Scientist: The target is a GAF domain-containing protein from Chloroflexota: MNPTELPPTVQKALGEEAAHDLVSWLDARLSSATPISAFTARQKANVFVLENISNLLLAATPELQEVGNRPVWHVPIDLTLPKKGRVGRIGTIAIDATYGEVHYDDKLVDEMTAVTERLMHEAITS

The starting design is a 65-residue minibinder: SRRRIFFKLSDEDVEILKALIMGPGEDEKDKEEKIKIIKKIAGDDKDLEENLKMILKSTPGYKDQ

Where do they meet?

Colleague: All structures and binding effects here are computed, and none is measured. The binder's N-terminal loop runs along target I53 to N55, reaching the helix bearing D106 to M120. Its first helix covers target Q43, V47, L50 and E51, while its third meets N46, N55, L58, T80, P82 and K83.

Scientist: Binder loop residue I5 packs against target T116, E117 and M120, and its backbone hydrogen-bonds to I53 and S54. How well does I5Y bind?

Colleague: Less well than the start, the prediction says. Tyrosine only grazes target L56 and M120, and binder R2 and R4 lose their polar contacts. The ring probably fits poorly and displaces the loop.

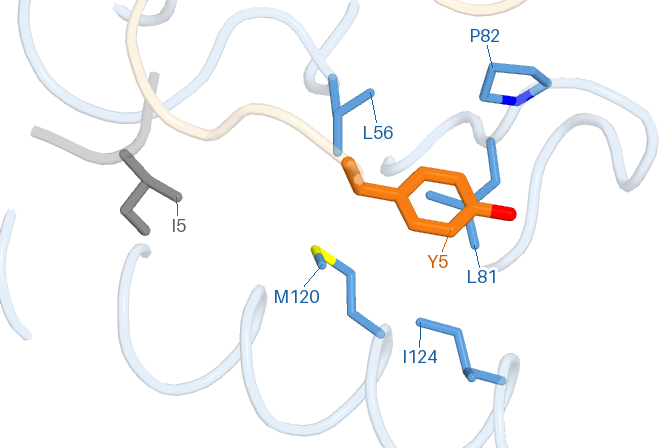
I5Y near target L56, P82 and M120, with the old binder overlaid on the new pose (old side chain gray, new orange, target residues blue). These views use one predicted model apiece and draw its polar contacts as dashes; only those that persist from model to model count as bonds in the text.

Scientist: Binder N51, in the third helix, hydrogen-bonds to the backbone and side chain of target N55. Does N51L weaken the interaction?

Colleague: Yes, severely in the prediction, with no reliable pose emerging. Leucine is similar in size but lacks the amide needed for those bonds.

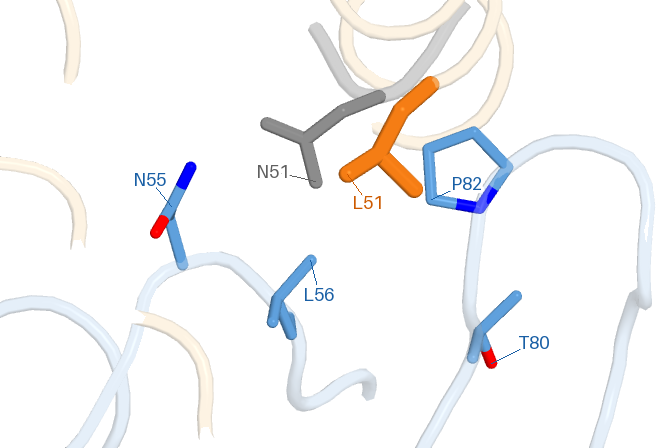
N51L overlaid on the earlier pose, near target N55, L56, T80 and P82.

Scientist: Binder loop residue F6 just brushes target L50 and N55. Is F6W better or worse?

Colleague: Better; predicted binding improves, and this variant becomes the baseline. Tryptophan packs against target N55, L56 and P82, its larger ring plausibly reaching surface that phenylalanine leaves uncovered.

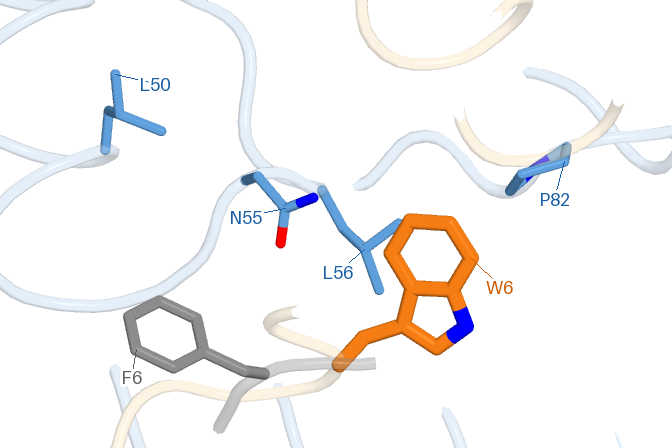
F6W beside target L50, N55, L56 and P82.

Scientist: Binder L48, in the third helix, hardly reaches target N55. Is the L48Y variant a better binder than the baseline?

Colleague: No, it is predicted to be far poorer, and its placement is uncertain. So light a contact doesn't explain that; tyrosine might disturb the binder's own packing.

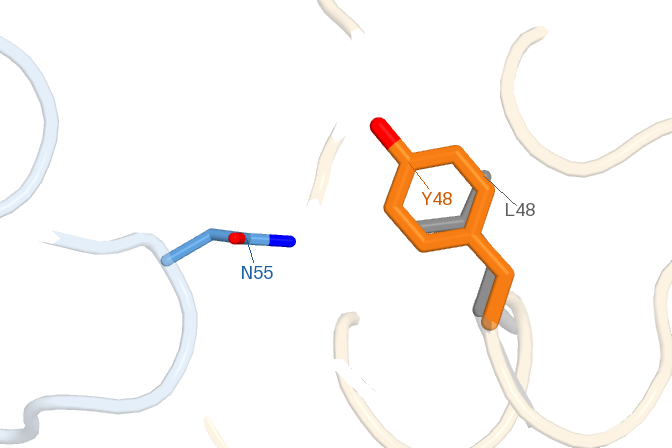
L48Y overlaid on the earlier pose, near target N55.

Scientist: Binder P60, just past the third helix, rests on target F39. Is P60N better, worse or the same?

Colleague: Better, as modelled, so it joins F6W in the baseline. Asparagine scarcely touches F39, but binder S58 gains a hydrogen bond to the backbone of target A59. Removing proline's constraint may let the helix end settle.

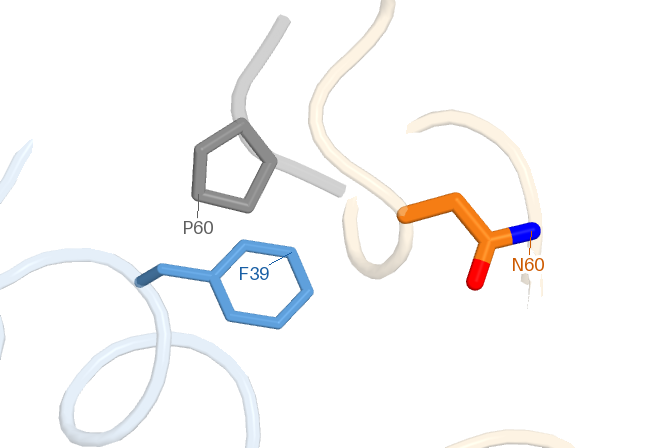
P60N near target F39, with the old binder overlaid on the new pose.

Scientist: In this baseline, binder loop residue F7 packs against target N55. What is the consequence of F7I?

Colleague: Reduced predicted binding. Isoleucine makes a backbone hydrogen bond to N55, but binder W6 loses its packing there and R2 leaves target V109. A branched side chain may support the loop less well than a flat ring.

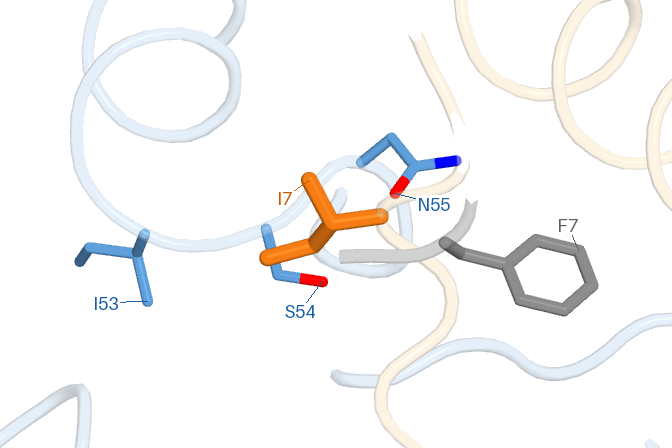
F7I beside target I53, S54 and N55.

Scientist: And with F7N replacing that same ring against target N55?

Colleague: It is expected to bind much less well, with no dependable pose. Asparagine gives up greasy bulk as well as the ring, which may be why it fares worse than isoleucine.

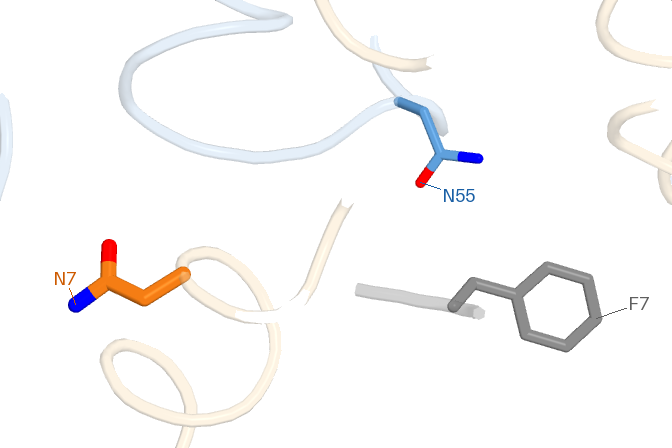
F7N overlaid on the earlier pose, near target N55.

Scientist: Near the binder's N-terminus, R2 forms a salt bridge with target D106 and lies against V109. Does R2Y weaken the interaction?

Colleague: Yes, it is predicted to. Tyrosine finds no lasting partner, and binder R4 and I5 lose hydrogen bonds to the target backbone, despite new packing by F7 and Y62. The salt bridge probably pins down the loop's end.

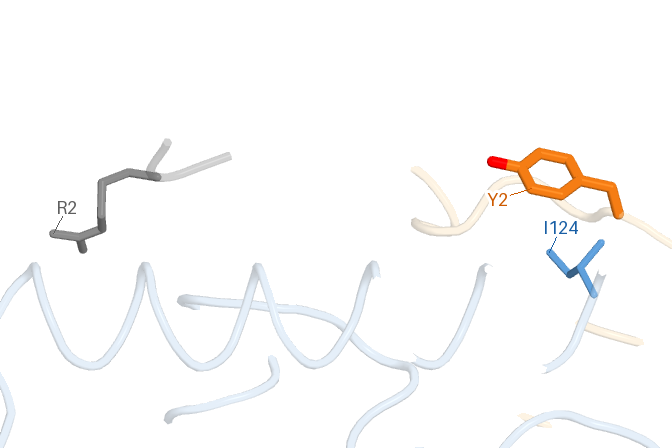
R2Y and target I124, with the old binder overlaid on the new pose.

Scientist: Is R2V, at the same spot by target D106 and V109, better or worse than the baseline?

Colleague: Worse; computed binding drops sharply. Valine makes no stable contact, and binder I5 loses its bonds to target I53 and S54. Again, losing the positive charge seems to loosen the loop.

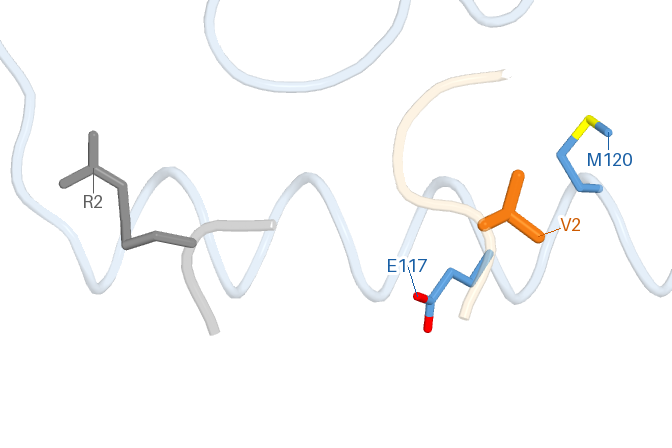
R2V and target E117 and M120, with the old binder overlaid on the new pose.

Scientist: Binder K18, in the first helix, lies across target V47 and E51, forming a salt bridge with the latter. Is K18F a better binder?

Colleague: No, a much poorer one by prediction, without a trustworthy pose. Lysine offers both a greasy stem and a charged tip, whereas phenylalanine would leave E51 without that charge partner.

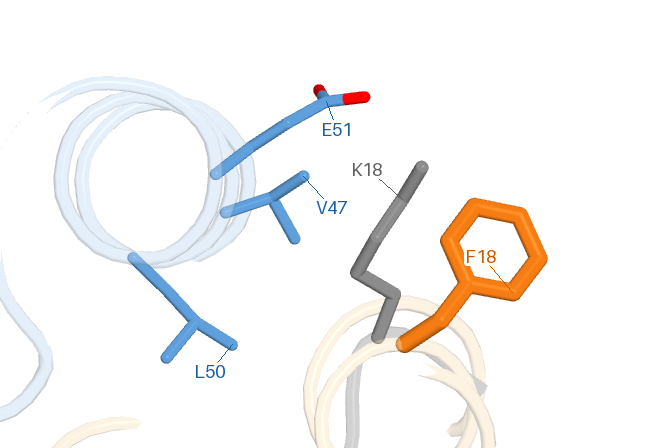
K18F overlaid on the earlier pose, near target V47, L50 and E51.

Scientist: Binder D47, in the third helix, touches target P82 and pairs with K83. Is D47R better, worse or the same?

Colleague: Far worse, as computed. Arginine still touches P82, but the salt bridge is gone and binder I5 and W6 lose some packing. Placing a positive charge near K83 is the likely cause.

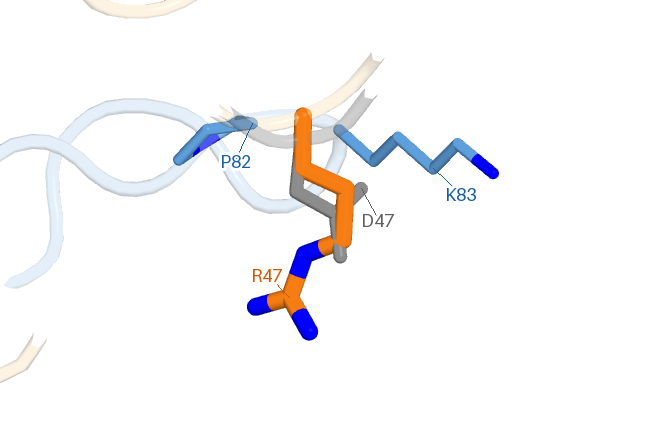
D47R beside target P82 and K83.

Scientist: Binder N51 now packs against target N55 as well as hydrogen-bonding to it. What follows from N51A?

Colleague: Greatly reduced predicted binding, and no convincing pose. Since small alanine and larger leucine both suffer, the missing amide is a likelier explanation than crowding.

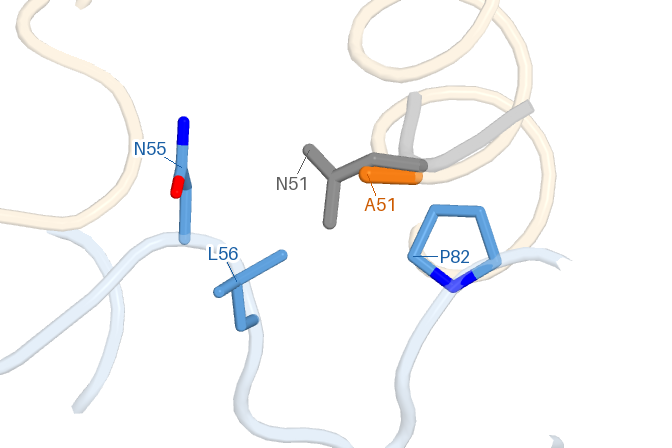
N51A beside target N55, L56 and P82.

Scientist: Binder I55, a turn further along, sits against target N55 and L58. After I55S, how well does it bind?

Colleague: Far less well, going by the prediction, which cannot place it with confidence. Serine is probably too small and polar to cover L58.

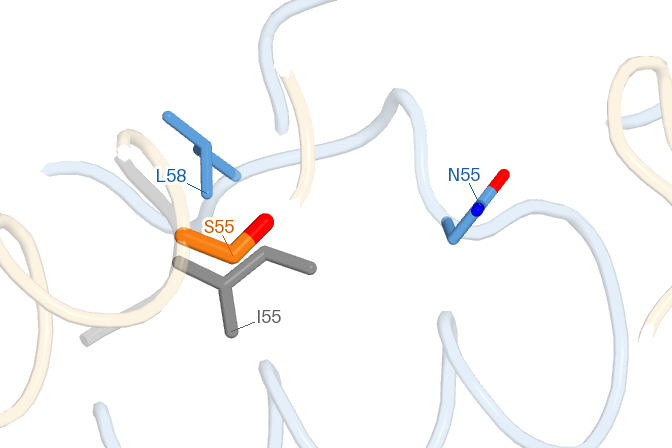
I55S beside target N55 and L58.

Scientist: Binder M22, in the first helix, contacts target Q43 and V47. Does M22I weaken the interaction?

Colleague: Yes, in the model it does. Isoleucine keeps V47 but loses Q43, and the N-terminal loop sheds some packing. Methionine's longer, flexible chain may span this patch better.

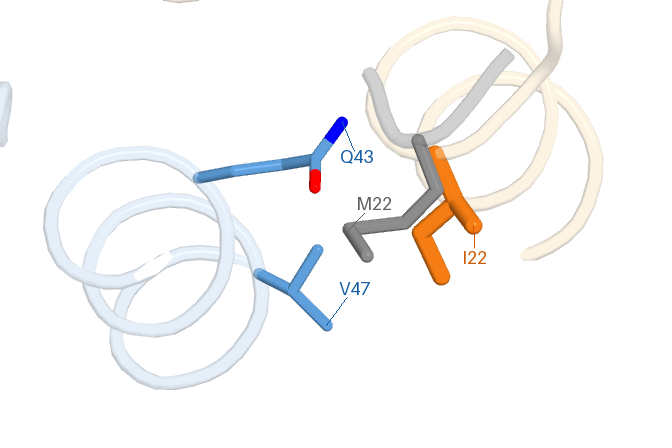
M22I beside target Q43 and V47.

Scientist: Binder D11, in the first helix, has no persistent target contact. Is D11E better or worse?

Colleague: Better; predicted binding improves, and the baseline takes this substitution too. Glutamate has no steady contact either. Binder W6 moves from target N55 and L56 to pack against E51 and hydrogen-bond to the L50 backbone, while R4 shifts from I53 to N52. The effect looks indirect, perhaps through glutamate's greater liking for helices.

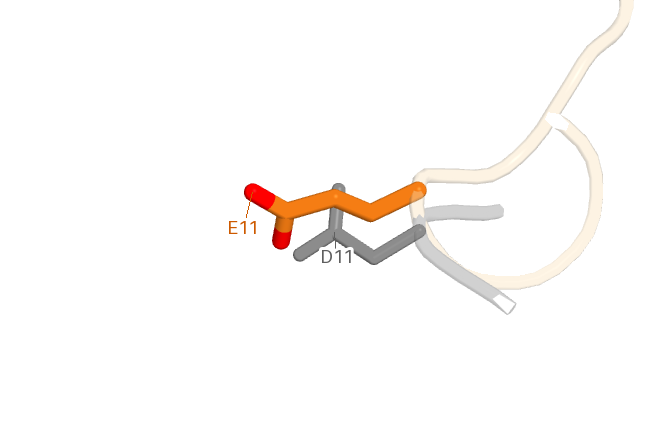
D11E, with no target residue close enough to be drawn.

Scientist: Binder T59, ending the third helix, packs against target Q43 and hydrogen-bonds to N46. Is T59S a better binder?

Colleague: No, they are predicted to be on par, so the baseline keeps threonine. Serine retains the N46 bond and trades packing on Q43 for a backbone hydrogen bond, while binder R4 and W6 shift back. Threonine's methyl group appears dispensable.

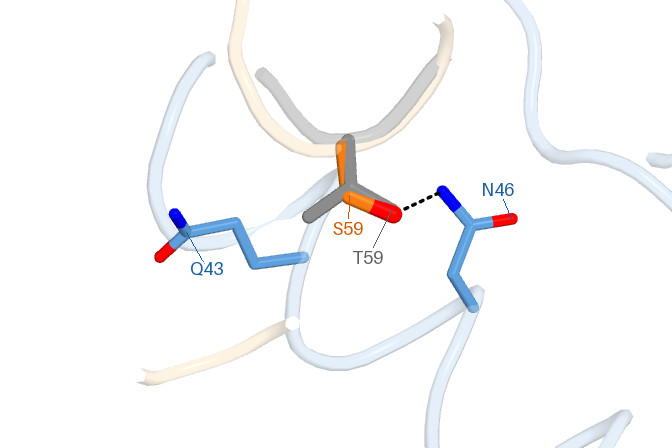
T59S beside target Q43 and N46.

Scientist: With D11E present, binder F7 packs against target L56 and P82, and its backbone bonds to N55. Is F7I better, worse or the same here?

Colleague: Much worse, by prediction. Isoleucine merely skims target L50 and I53 to N55, binder R3 loses its salt bridge to E117, and R4 and I5 lose packing. Again, the ring seems to help seat the whole loop.

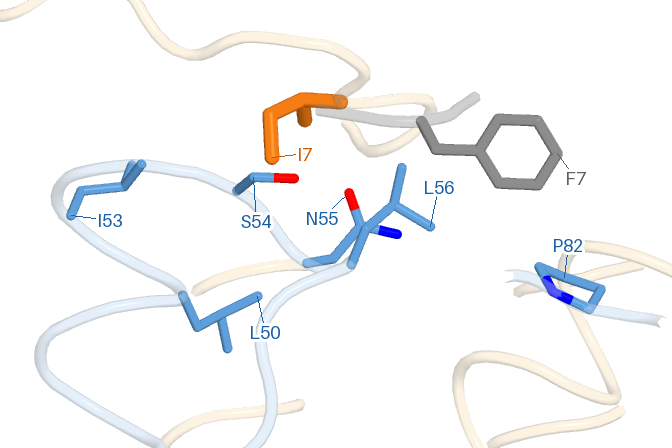
F7I beside target L50, I53, S54, N55, L56 and P82.

Scientist: Which design comes out best overall?

Colleague: The one carrying F6W, D11E and P60N, predicted to bind far better than the start: SRRRIWFKLSEEDVEILKALIMGPGEDEKDKEEKIKIIKKIAGDDKDLEENLKMILKSTNGYKDQ

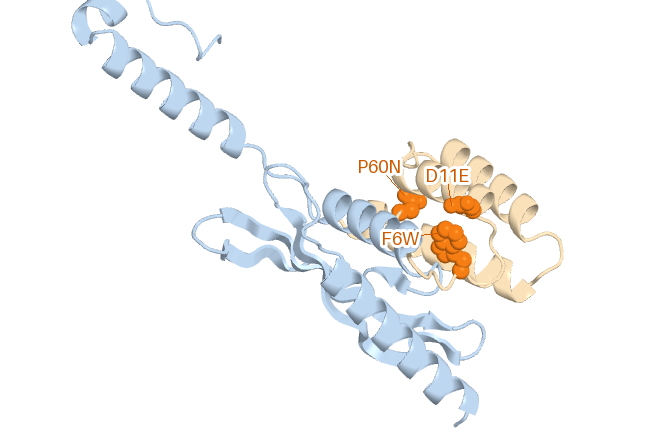
The whole final complex, target pale blue and binder pale orange, with side chains that differ from the start as orange spheres.

Scientist: So what does this target want from a binder?

Colleague: The predictions favor an amide at binder position 51 to hydrogen-bond with target N55, and complementary charges: binder R2 for target D106, K18 for E51 and D47 for K83. They favor a loop lying along target I53 to N55, with isoleucine at 5, tryptophan at 6 and phenylalanine at 7. Binder I55 supplies hydrophobic cover for target L58, and M22 reaches Q43 and V47. Either threonine or serine at 59 serves target N46. At the margins, glutamate at 11 and asparagine at 60 are favored, apparently indirectly.

The changes to avoid are removing that amide, neutralizing or reversing those charges, replacing the ring at 7, making position 55 small and polar, and putting tyrosine at 5 or 48.